# Mutating a minibinder against a Bacteroidota PIN domain protein

A tyrosine stood out on the helical surface of the target, a PIN domain-containing protein from Bacteroidota. It shared the site with oily phenylalanines, a run of asparagines and a pair of acidic glutamates.

Target sequence: MKYFIDTNLILDFLSGREPFAENANAIFNFAYNNQITLFASSQSILTSHYILKKAFPEDKVRKSLSDILDLIEVVSVTKSILQKALKSKHKDYEDAVQIFCAHHIENLEGIITRDLKDFSTSEIPVFAPDEALNLIQKKYL

Starting minibinder, 93 residues: DEEERERIEAELREALDAVERRFAARPGRSARTELSYDPEEERLRVILERVEPDEDSEDEGATKRKVFVYQFPPGPNFLLEGLLRVLRRLARR

A model of the two together, with the target as the first chain:
Amino acid sequence: MKYFIDTNLILDFLSGREPFAENANAIFNFAYNNQITLFASSQSILTSHYILKKAFPEDKVRKSLSDILDLIEVVSVTKSILQKALKSKHKDYEDAVQIFCAHHIENLEGIITRDLKDFSTSEIPVFAPDEALNLIQKKYL
Amino acid sequence: DEEERERIEAELREALDAVERRFAARPGRSARTELSYDPEEERLRVILERVEPDEDSEDEGATKRKVFVYQFPPGPNFLLEGLLRVLRRLARR
């Protein structure tokens, strides 16, 4: 099972911010055990660093992001992706870039995000973290 | 290392027991936990099932059920640390 995640799921996991961290912890646990494959854009790593460095020392931020890179696959944001996003009708440009990154993944089950409204124009299925967990956990219960 | 596995298993059991006692003591809440070791996969397995009020429901007194499955190698790792933080928060007063 393959899922694309947005930046907020990474931040929820690394920051421990509730009520979101519980779902994020469980999703990343499935990835740790190779029961699902998680994908994120290269932009999500850079954005996570920018946000986390405001609250945490550089060495801790880099260690945390290195741990994330061990758990996920990364889709490079290319010129073609940026151009497609600029021409798209998606409301938010950064979300459009994420959606077009997700298009490069074969047999993707969907996008996991708390921002369902911002992803409402996605042709790829979109799941809230708890919805995705329910689908994933059914195979292991 | 078997001693390390036993220590981690004991720490998890204590945290899970605290959830079953303290989280479930509040109205409209229940919790059931399982902790086991799978010798073939060499993984500790945790199942945390709980019921709590559904604050997003329009129905007064509605509840929702949450089930979480976690698996860890027997040893320290940041995923285990994350789970322990969640369990301690759920058991908080």
């Amino acid at each position: 099972m393959k899922y694309f995640i947005d930046t907020n799921l990474i931040l929820d996991f690394l920051s421990g911010r509730e009520p979101f961290a519980e779902n994020a912890n469980a999703i990343f646990n499935f990835a740790y055990n190779n029961q699902i494959t998680l994908f994120a854009s290269s932009q999500s790593i850079l954005t996570s660093h920018y946000i986390l460095k405001k609250a945490f020392p550089e060495d801790k931020v880099r260690k945390s992001l290195s741990d994330i890179l061990d758990l996920i696959e990364v889709v490079s944001v290319t010129k073609s992706i940026l151009q497609k996003a600029l021409k798209s009708k998606h409301k938010d440009y950064e979300d459009a870039v994420q959606i077009f990154c997700a298009h490069h993944i074969e047999n993707l089950e969907g996008i996991i995000t708390r921002d369902l409204k911002d992803f409402s124009t996605s042709e790829i299925p979109v799941f809230a973290p708890d919805e995705a967990l329910n689908l994933i956990q059914k195979k292991y219960l | 290392d078997e001693e390390e596995r036993e220590r981690i298993e004991a720490e998890l059991r204590e945290a899970l027991d605290a959830v079953e006692r303290r989280f479930a003591a509040r109205p409209g809440r229940s919790a059931r936990t399982e902790l086991s070791y799978d010798p073939e996969e060499e993984r500790l397995r945790v199942i945390l099932e709980r019921v709590e009020p559904d604050e997003d429901s329009e129905d007064e007194g509605a509840t929702k059920r949450k089930v979480f499955v976690y698996q860890f190698p027997p040893g320290p790792n940041f995923l285990l640390e994350g789970l322990l933080r969640v369990l301690r928060r759920l058991a908080r007063r």

However believable they seem, the structures and binding effects described here were computed and never measured.

In the starting model, the binder's third strand formed backbone hydrogen bonds to target Asn29, Asn33 and Gln137. Its second helix lay against the aromatic patch of target Phe13, Phe28 and Tyr32, and reached toward Glu18 and Glu22. Each candidate carried one mutation, made on the best design so far and compared with it.

## Candidate 1: tyrosine 70 to leucine

Changing tyrosine 70 to leucine was predicted to impair binding. On the binder's third strand, the tyrosine had rested against target Ala26 and Asn29. A smaller, branched side chain may have covered that surface less well, but the candidate could not be placed reliably, so its contacts were unknown.

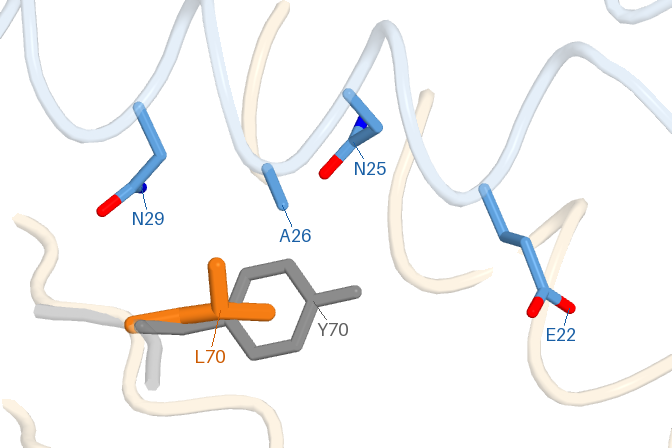
Tyrosine 70 to leucine, with the old side chain gray, the new one orange, and target Glu22, Asn25, Ala26 and Asn29 blue. These views use one predicted model apiece and draw its polar contacts as dashes; the text goes by what most predictions agree on, which may be fewer bonds.

## Candidate 2: glutamine 71 to proline

The mutation of glutamine 71 to proline was predicted to impair binding severely. The backbone of this third-strand residue had hydrogen-bonded to target Asn29 and Asn33. Proline lacks an amide hydrogen and fits poorly into strands, which probably disrupted that arrangement, although no dependable model of the complex emerged.

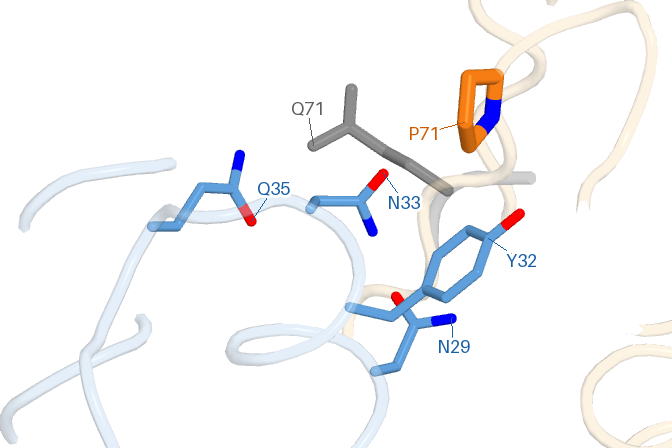
Glutamine 71 to proline, overlaid on the earlier design's pose, with target Asn29, Tyr32, Asn33 and Gln35.

## Candidate 3: leucine 79 to phenylalanine

Changing leucine 79 to phenylalanine was predicted to improve binding. From the second helix, leucine had touched target Phe13, Phe28 and Tyr32; phenylalanine kept these partners and also reached Asn29. The larger ring plausibly filled the aromatic patch better.

Elsewhere, binder Tyr70 gained contact with target Asn25 and binder Arg89 formed a salt bridge with target Glu22, while binder Phe78 lost touch with target Asp67. This candidate became the best design so far.

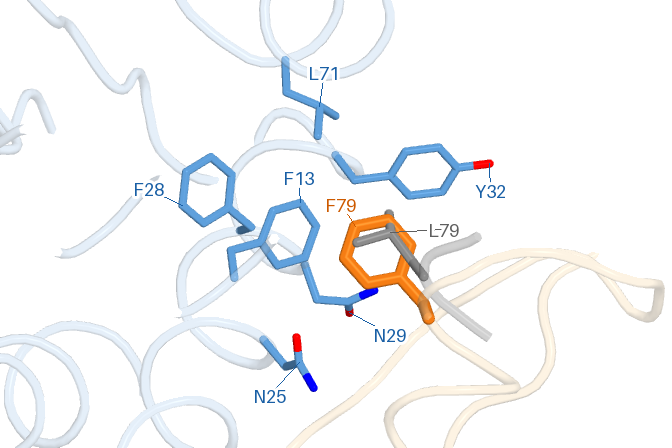
Leucine 79 to phenylalanine, among target Phe13, Phe28, Asn29 and Tyr32.

## Candidate 4: arginine 89 to tyrosine

Predicted binding was essentially unchanged by mutating arginine 89 to tyrosine. This second-helix position gave up salt bridges to target Glu18 and Glu22 but still leaned on Glu18. Packing by the ring may have offset the lost charge pairing. Arginine was retained.

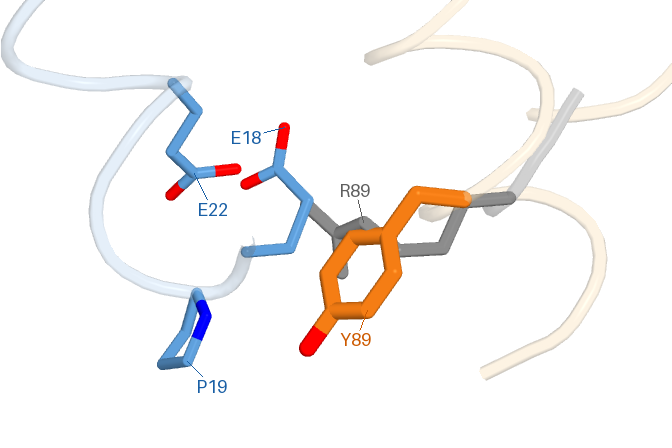
Arginine 89 to tyrosine, beside target Glu18, Pro19 and Glu22.

## Candidate 5: arginine 50 to histidine

Mutating arginine 50 to histidine was predicted to impair binding. Arginine had stretched from the second strand to form a salt bridge with target Glu22, which the shorter, mostly neutral histidine only grazed. Binder Arg89 also lost its bridge to that glutamate, and a new contact between binder Val69 and target Gln137 apparently did not compensate.

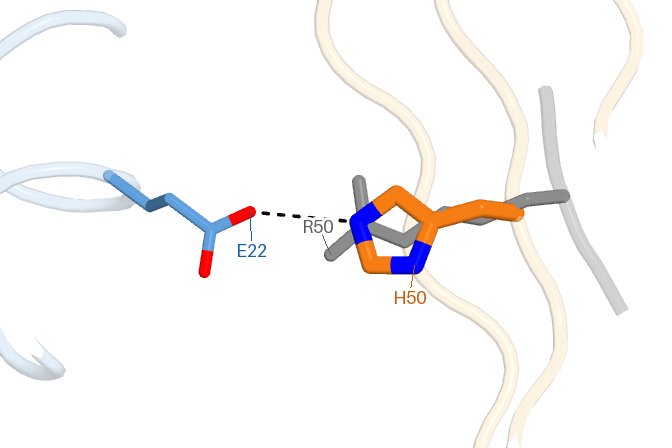
Arginine 50 to histidine, with target Glu22.

## Candidate 6: arginine 50 to tryptophan

At the same position, changing arginine 50 to tryptophan was predicted to impair binding too. The salt bridge disappeared, and the bulky ring scarcely met target Glu22. Together, the two replacements suggested that a positive charge on a long side chain mattered more here than size.

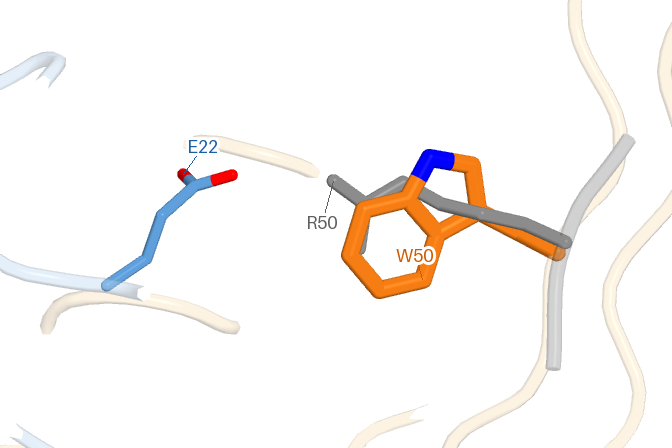
Arginine 50 to tryptophan, with target Glu22.

## Candidate 7: glycine 82 to asparagine

The mutation of glycine 82 to asparagine was predicted to improve binding. With no side chain, this second-helix glycine had hardly reached target Asn25. Asparagine nestled against it and formed a hydrogen bond, as amides readily do with each other. That gain seemingly outweighed the loss of the salt bridge between binder Arg89 and target Glu22. Asn82 joined Phe79 in the best design so far.

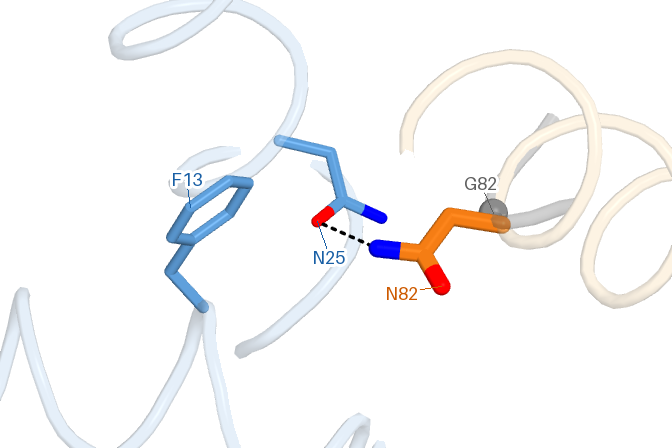
Glycine 82 to asparagine, near target Phe13 and Asn25.

## Candidate 8: tyrosine 70 to phenylalanine

Changing tyrosine 70 to phenylalanine was predicted to impair binding greatly. The ring still lay against target Asn25, Ala26 and Asn29. Farther off, binder Arg45 lost a hydrogen bond to the backbone of target Tyr140, and binder Val67 parted from target Leu141. Since only the hydroxyl had been removed, it appeared important, but the local contacts did not show why.

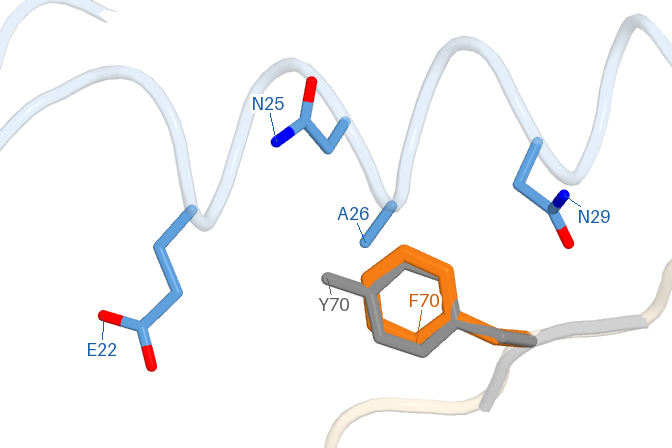
Tyrosine 70 to phenylalanine, facing target Glu22, Asn25, Ala26 and Asn29.

## Candidate 9: glutamate 4 to leucine

Mutating glutamate 4 to leucine left predicted binding about where it was. Neither side chain made lasting contact with the target from this spot on the first helix, which probably explained the indifference. The mutation was not kept.

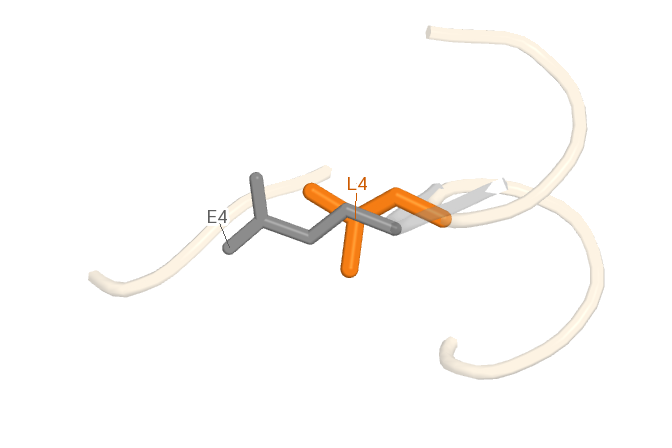
Glutamate 4 to leucine, with no target residue near enough to draw.

## Candidate 10: proline 76 to asparagine

Changing proline 76 to asparagine was predicted to impair binding. This loop proline had no stable target partner, whereas asparagine hydrogen-bonded to target Tyr32. However, the bond from binder Arg45 to target Tyr140 was lost. Proline's rigidity may have helped shape the loop, a service that needs no direct contact.

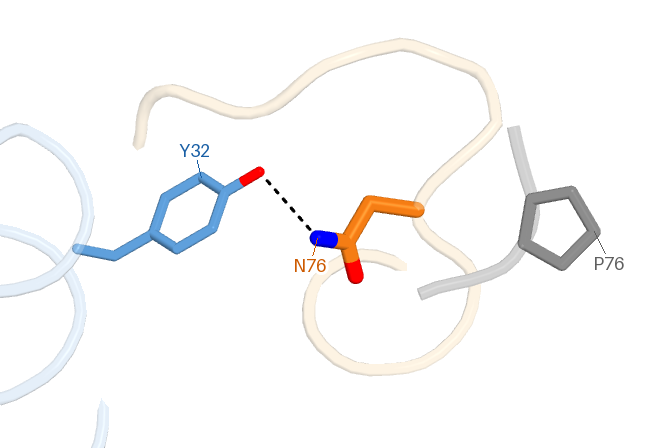
Proline 76 to asparagine, beside target Tyr32.

## Candidate 11: phenylalanine 79 to leucine

Returning phenylalanine 79 to leucine was predicted to impair binding sharply. Leucine held on to target Phe13 and Tyr32 but not Phe28 or Asn29. Binder Asn82 also lost its packing and hydrogen bond with target Asn25, and binder Phe68 left target Ala26, although binder Phe78 picked up target Leu71. The ring at position 79 thus seemed both to fill the patch and to help position its helical neighbour Asn82.

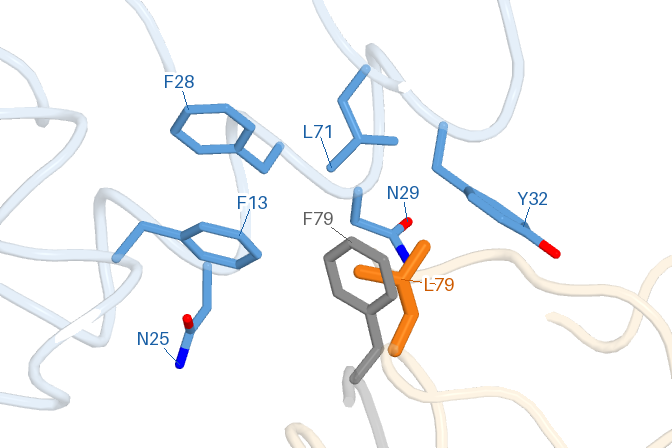
Phenylalanine 79 to leucine, among target Phe13, Asn25, Phe28, Asn29, Tyr32 and Leu71.

## Candidate 12: glutamine 71 to valine

The mutation of glutamine 71 to valine was predicted to impair binding. Valine preserved the strand's backbone hydrogen bonds to target Asn29 and Asn33 and added packing against Asn33. The only contact lost was between binder Arg45 and target Tyr140, so nothing at the mutated position explained the result.

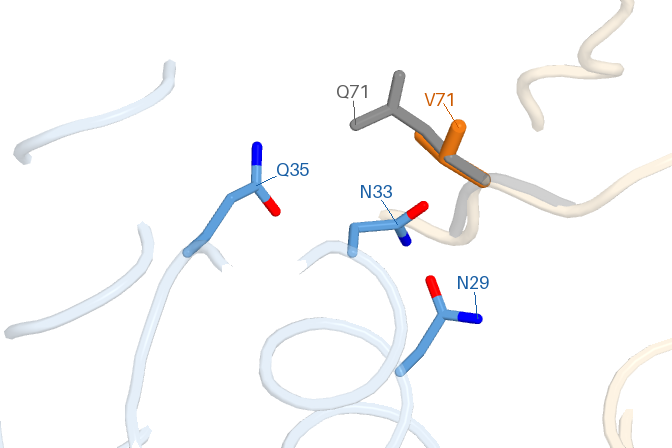
Glutamine 71 to valine, with target Asn29, Asn33 and Gln35.

## Candidate 13: valine 69 to phenylalanine

Enlarging valine 69 to phenylalanine was predicted to impair binding. This third-strand position kept its contact with target Leu141 and gained Phe30, but lost its backbone hydrogen bond to Gln137. The bond from binder Arg45 to target Tyr140 went as well. Making room for the ring may have displaced the strand.

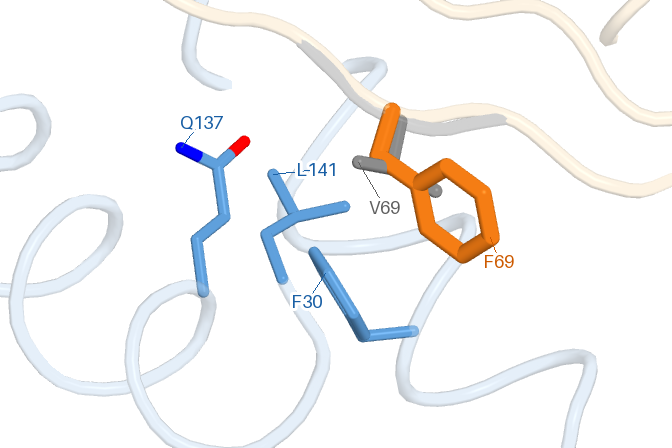
Valine 69 to phenylalanine, near target Phe30, Gln137 and Leu141.

## Candidate 14: phenylalanine 68 to valine

Shrinking phenylalanine 68 to valine made no clear difference to predicted binding. From the third strand, the ring had touched target Glu22, Asn23, Ala26 and Leu133; valine reached only Glu22. A new hydrogen bond from binder Lys66 to target Asn23 may have compensated, or the ring may have contributed little. Phenylalanine stayed.

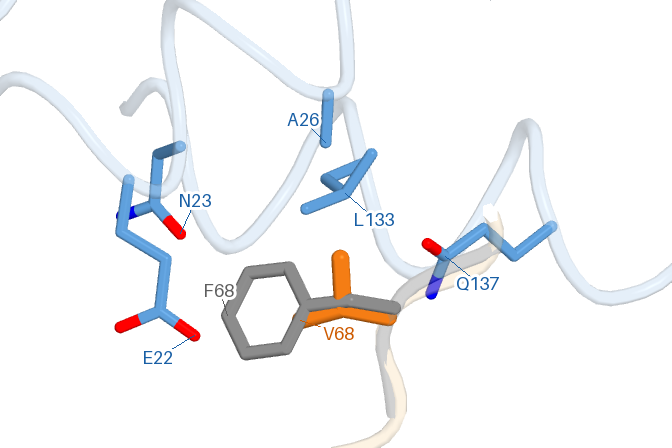
Phenylalanine 68 to valine, with target Glu22, Asn23, Ala26 and Leu133.

## Candidate 15: valine 86 to leucine

After mutation of valine 86 to leucine, binding was predicted to stay much the same. Both side chains rested on target Glu22 from the second helix, so the extra carbon found no new partner. A salt bridge appeared between binder Lys66 and that glutamate without evident benefit, and valine was retained.

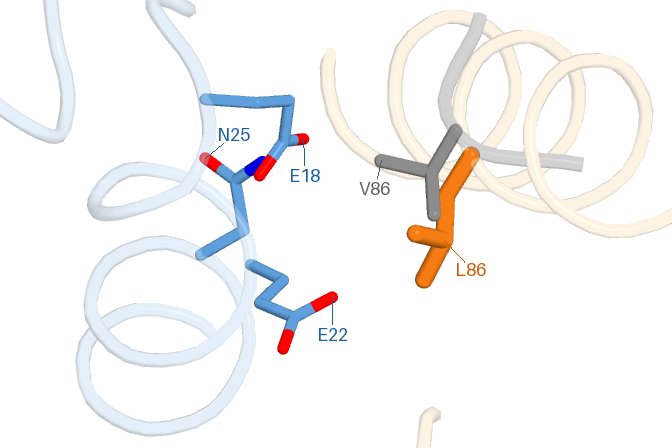
Valine 86 to leucine, near target Glu18, Glu22 and Asn25.

## Candidate 16: tyrosine 70 to serine

Changing tyrosine 70 to serine was predicted to impair binding. Serine hydrogen-bonded to target Asn29 but gave up the ring's packing on Asn25, Ala26 and Asn29. Other contacts shifted: binder Lys66 engaged target Glu22 and Asn23, binder Val67 moved its packing from target Leu141 to Gln137, and binder Phe68 and Arg45 lost target Leu133 and Tyr140, respectively. A hydroxyl without the ring appeared insufficient.

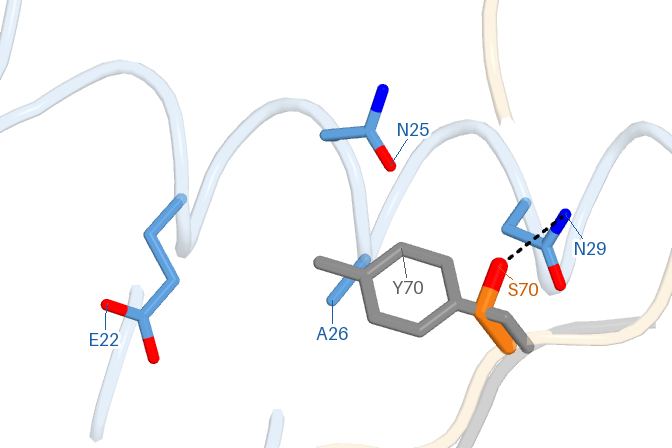
Tyrosine 70 to serine, facing target Glu22, Asn25, Ala26 and Asn29.

## Candidate 17: phenylalanine 78 to leucine

Mutating phenylalanine 78 to leucine was predicted to improve binding. On the second helix, phenylalanine had touched target Phe13, while leucine reached both Phe13 and Leu14. New hydrogen bonds joined the backbone of binder Phe79 to target Asn25, and binder Asn82 to the backbone of target Phe13. The smaller side chain may have let the helix settle more snugly.

Binder Phe68 lost target Ala26, and binder Arg45 lost its bond to target Tyr140, which suggested that this bond alone had not decided the earlier outcomes. Leu78 was carried into the best design so far.

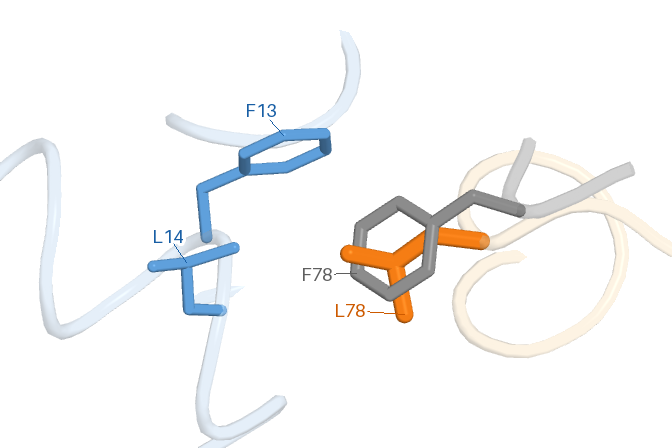
Phenylalanine 78 to leucine, beside target Phe13 and Leu14.

## Candidate 18: tyrosine 70 to phenylalanine

With Leu78 in place, changing tyrosine 70 to phenylalanine was again predicted to impair binding greatly. The ring kept its contacts with target Asn25, Ala26 and Asn29. Binder Phe68 regained target Ala26, but binder Leu78 lost target Leu14 and binder Phe79 lost its bond to target Asn25. The hydroxyl may have influenced how the whole binder sat, though its role remained unexplained.

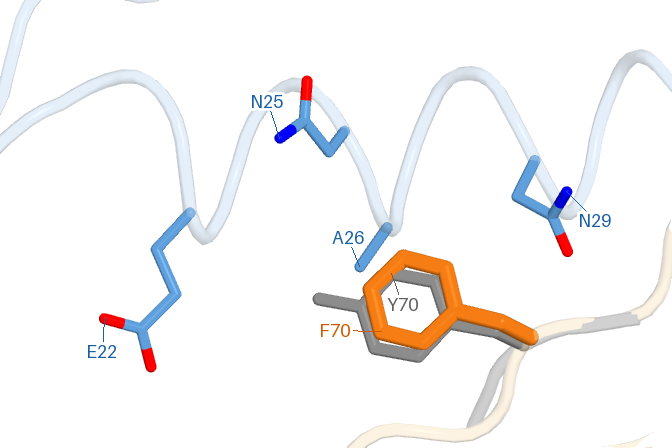
Tyrosine 70 to phenylalanine, with target Glu22, Asn25, Ala26 and Asn29.

## Candidate 19: arginine 89 to tyrosine

In the design carrying Leu78 and Asn82, mutating arginine 89 to tyrosine was predicted to impair binding. Tyrosine still touched target Glu18 but could not keep the salt bridge to it, while binder Arg85 gained contact with target Gly16. The same mutation had been neutral in candidate 4, so the cost of trading charge for a ring apparently depended on the surrounding design.

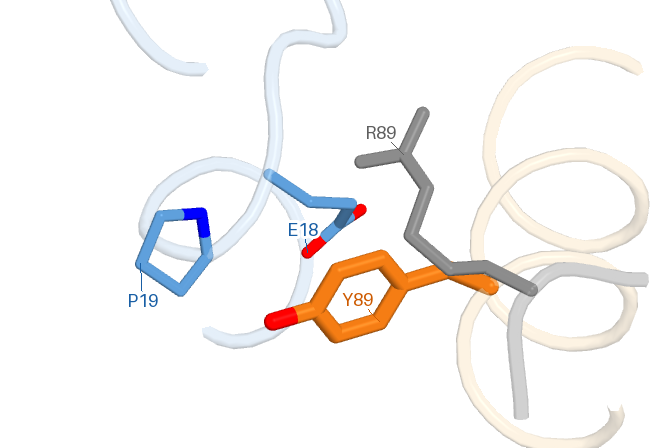
Arginine 89 to tyrosine, beside target Glu18 and Pro19.

## The final design

Candidate 17 was the best overall. It combined leucine 79 to phenylalanine, glycine 82 to asparagine and phenylalanine 78 to leucine, all on the second helix. Together they were predicted to improve binding greatly over the start, and the interface was modelled with confidence.

Final sequence: DEEERERIEAELREALDAVERRFAARPGRSARTELSYDPEEERLRVILERVEPDEDSEDEGATKRKVFVYQFPPGPNLFLENLLRVLRRLARR

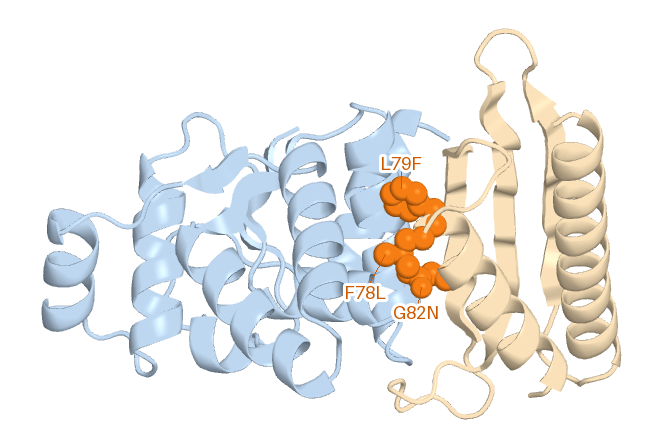
The final complex, with the target pale blue, the binder pale orange and the side chains that differ from the start as orange spheres.

## What this target wanted from a binder

On the binder's second helix, the predictions favored phenylalanine at position 79 against target Phe13, Phe28 and Tyr32, the smaller leucine at 78 against target Phe13 and Leu14, and a hydrogen-bonding asparagine at 82 beside target Asn25.

On the third strand, they favored a backbone able to bond with target Asn29, Asn33 and Gln137, along with a compact valine at 69, glutamine at 71, and both the ring and hydroxyl of tyrosine at 70. Arginine was preferred at 50, opposite target Glu22, and in the final design at 89, opposite target Glu18. Binder positions 4, 68 and 86 tolerated the replacements tried.

The predictions weighed most heavily against proline at 71, phenylalanine at 70 and a return to leucine at 79. They also disfavored a bulky ring at 69, histidine or tryptophan at 50, and exchanging the loop proline at 76 for asparagine.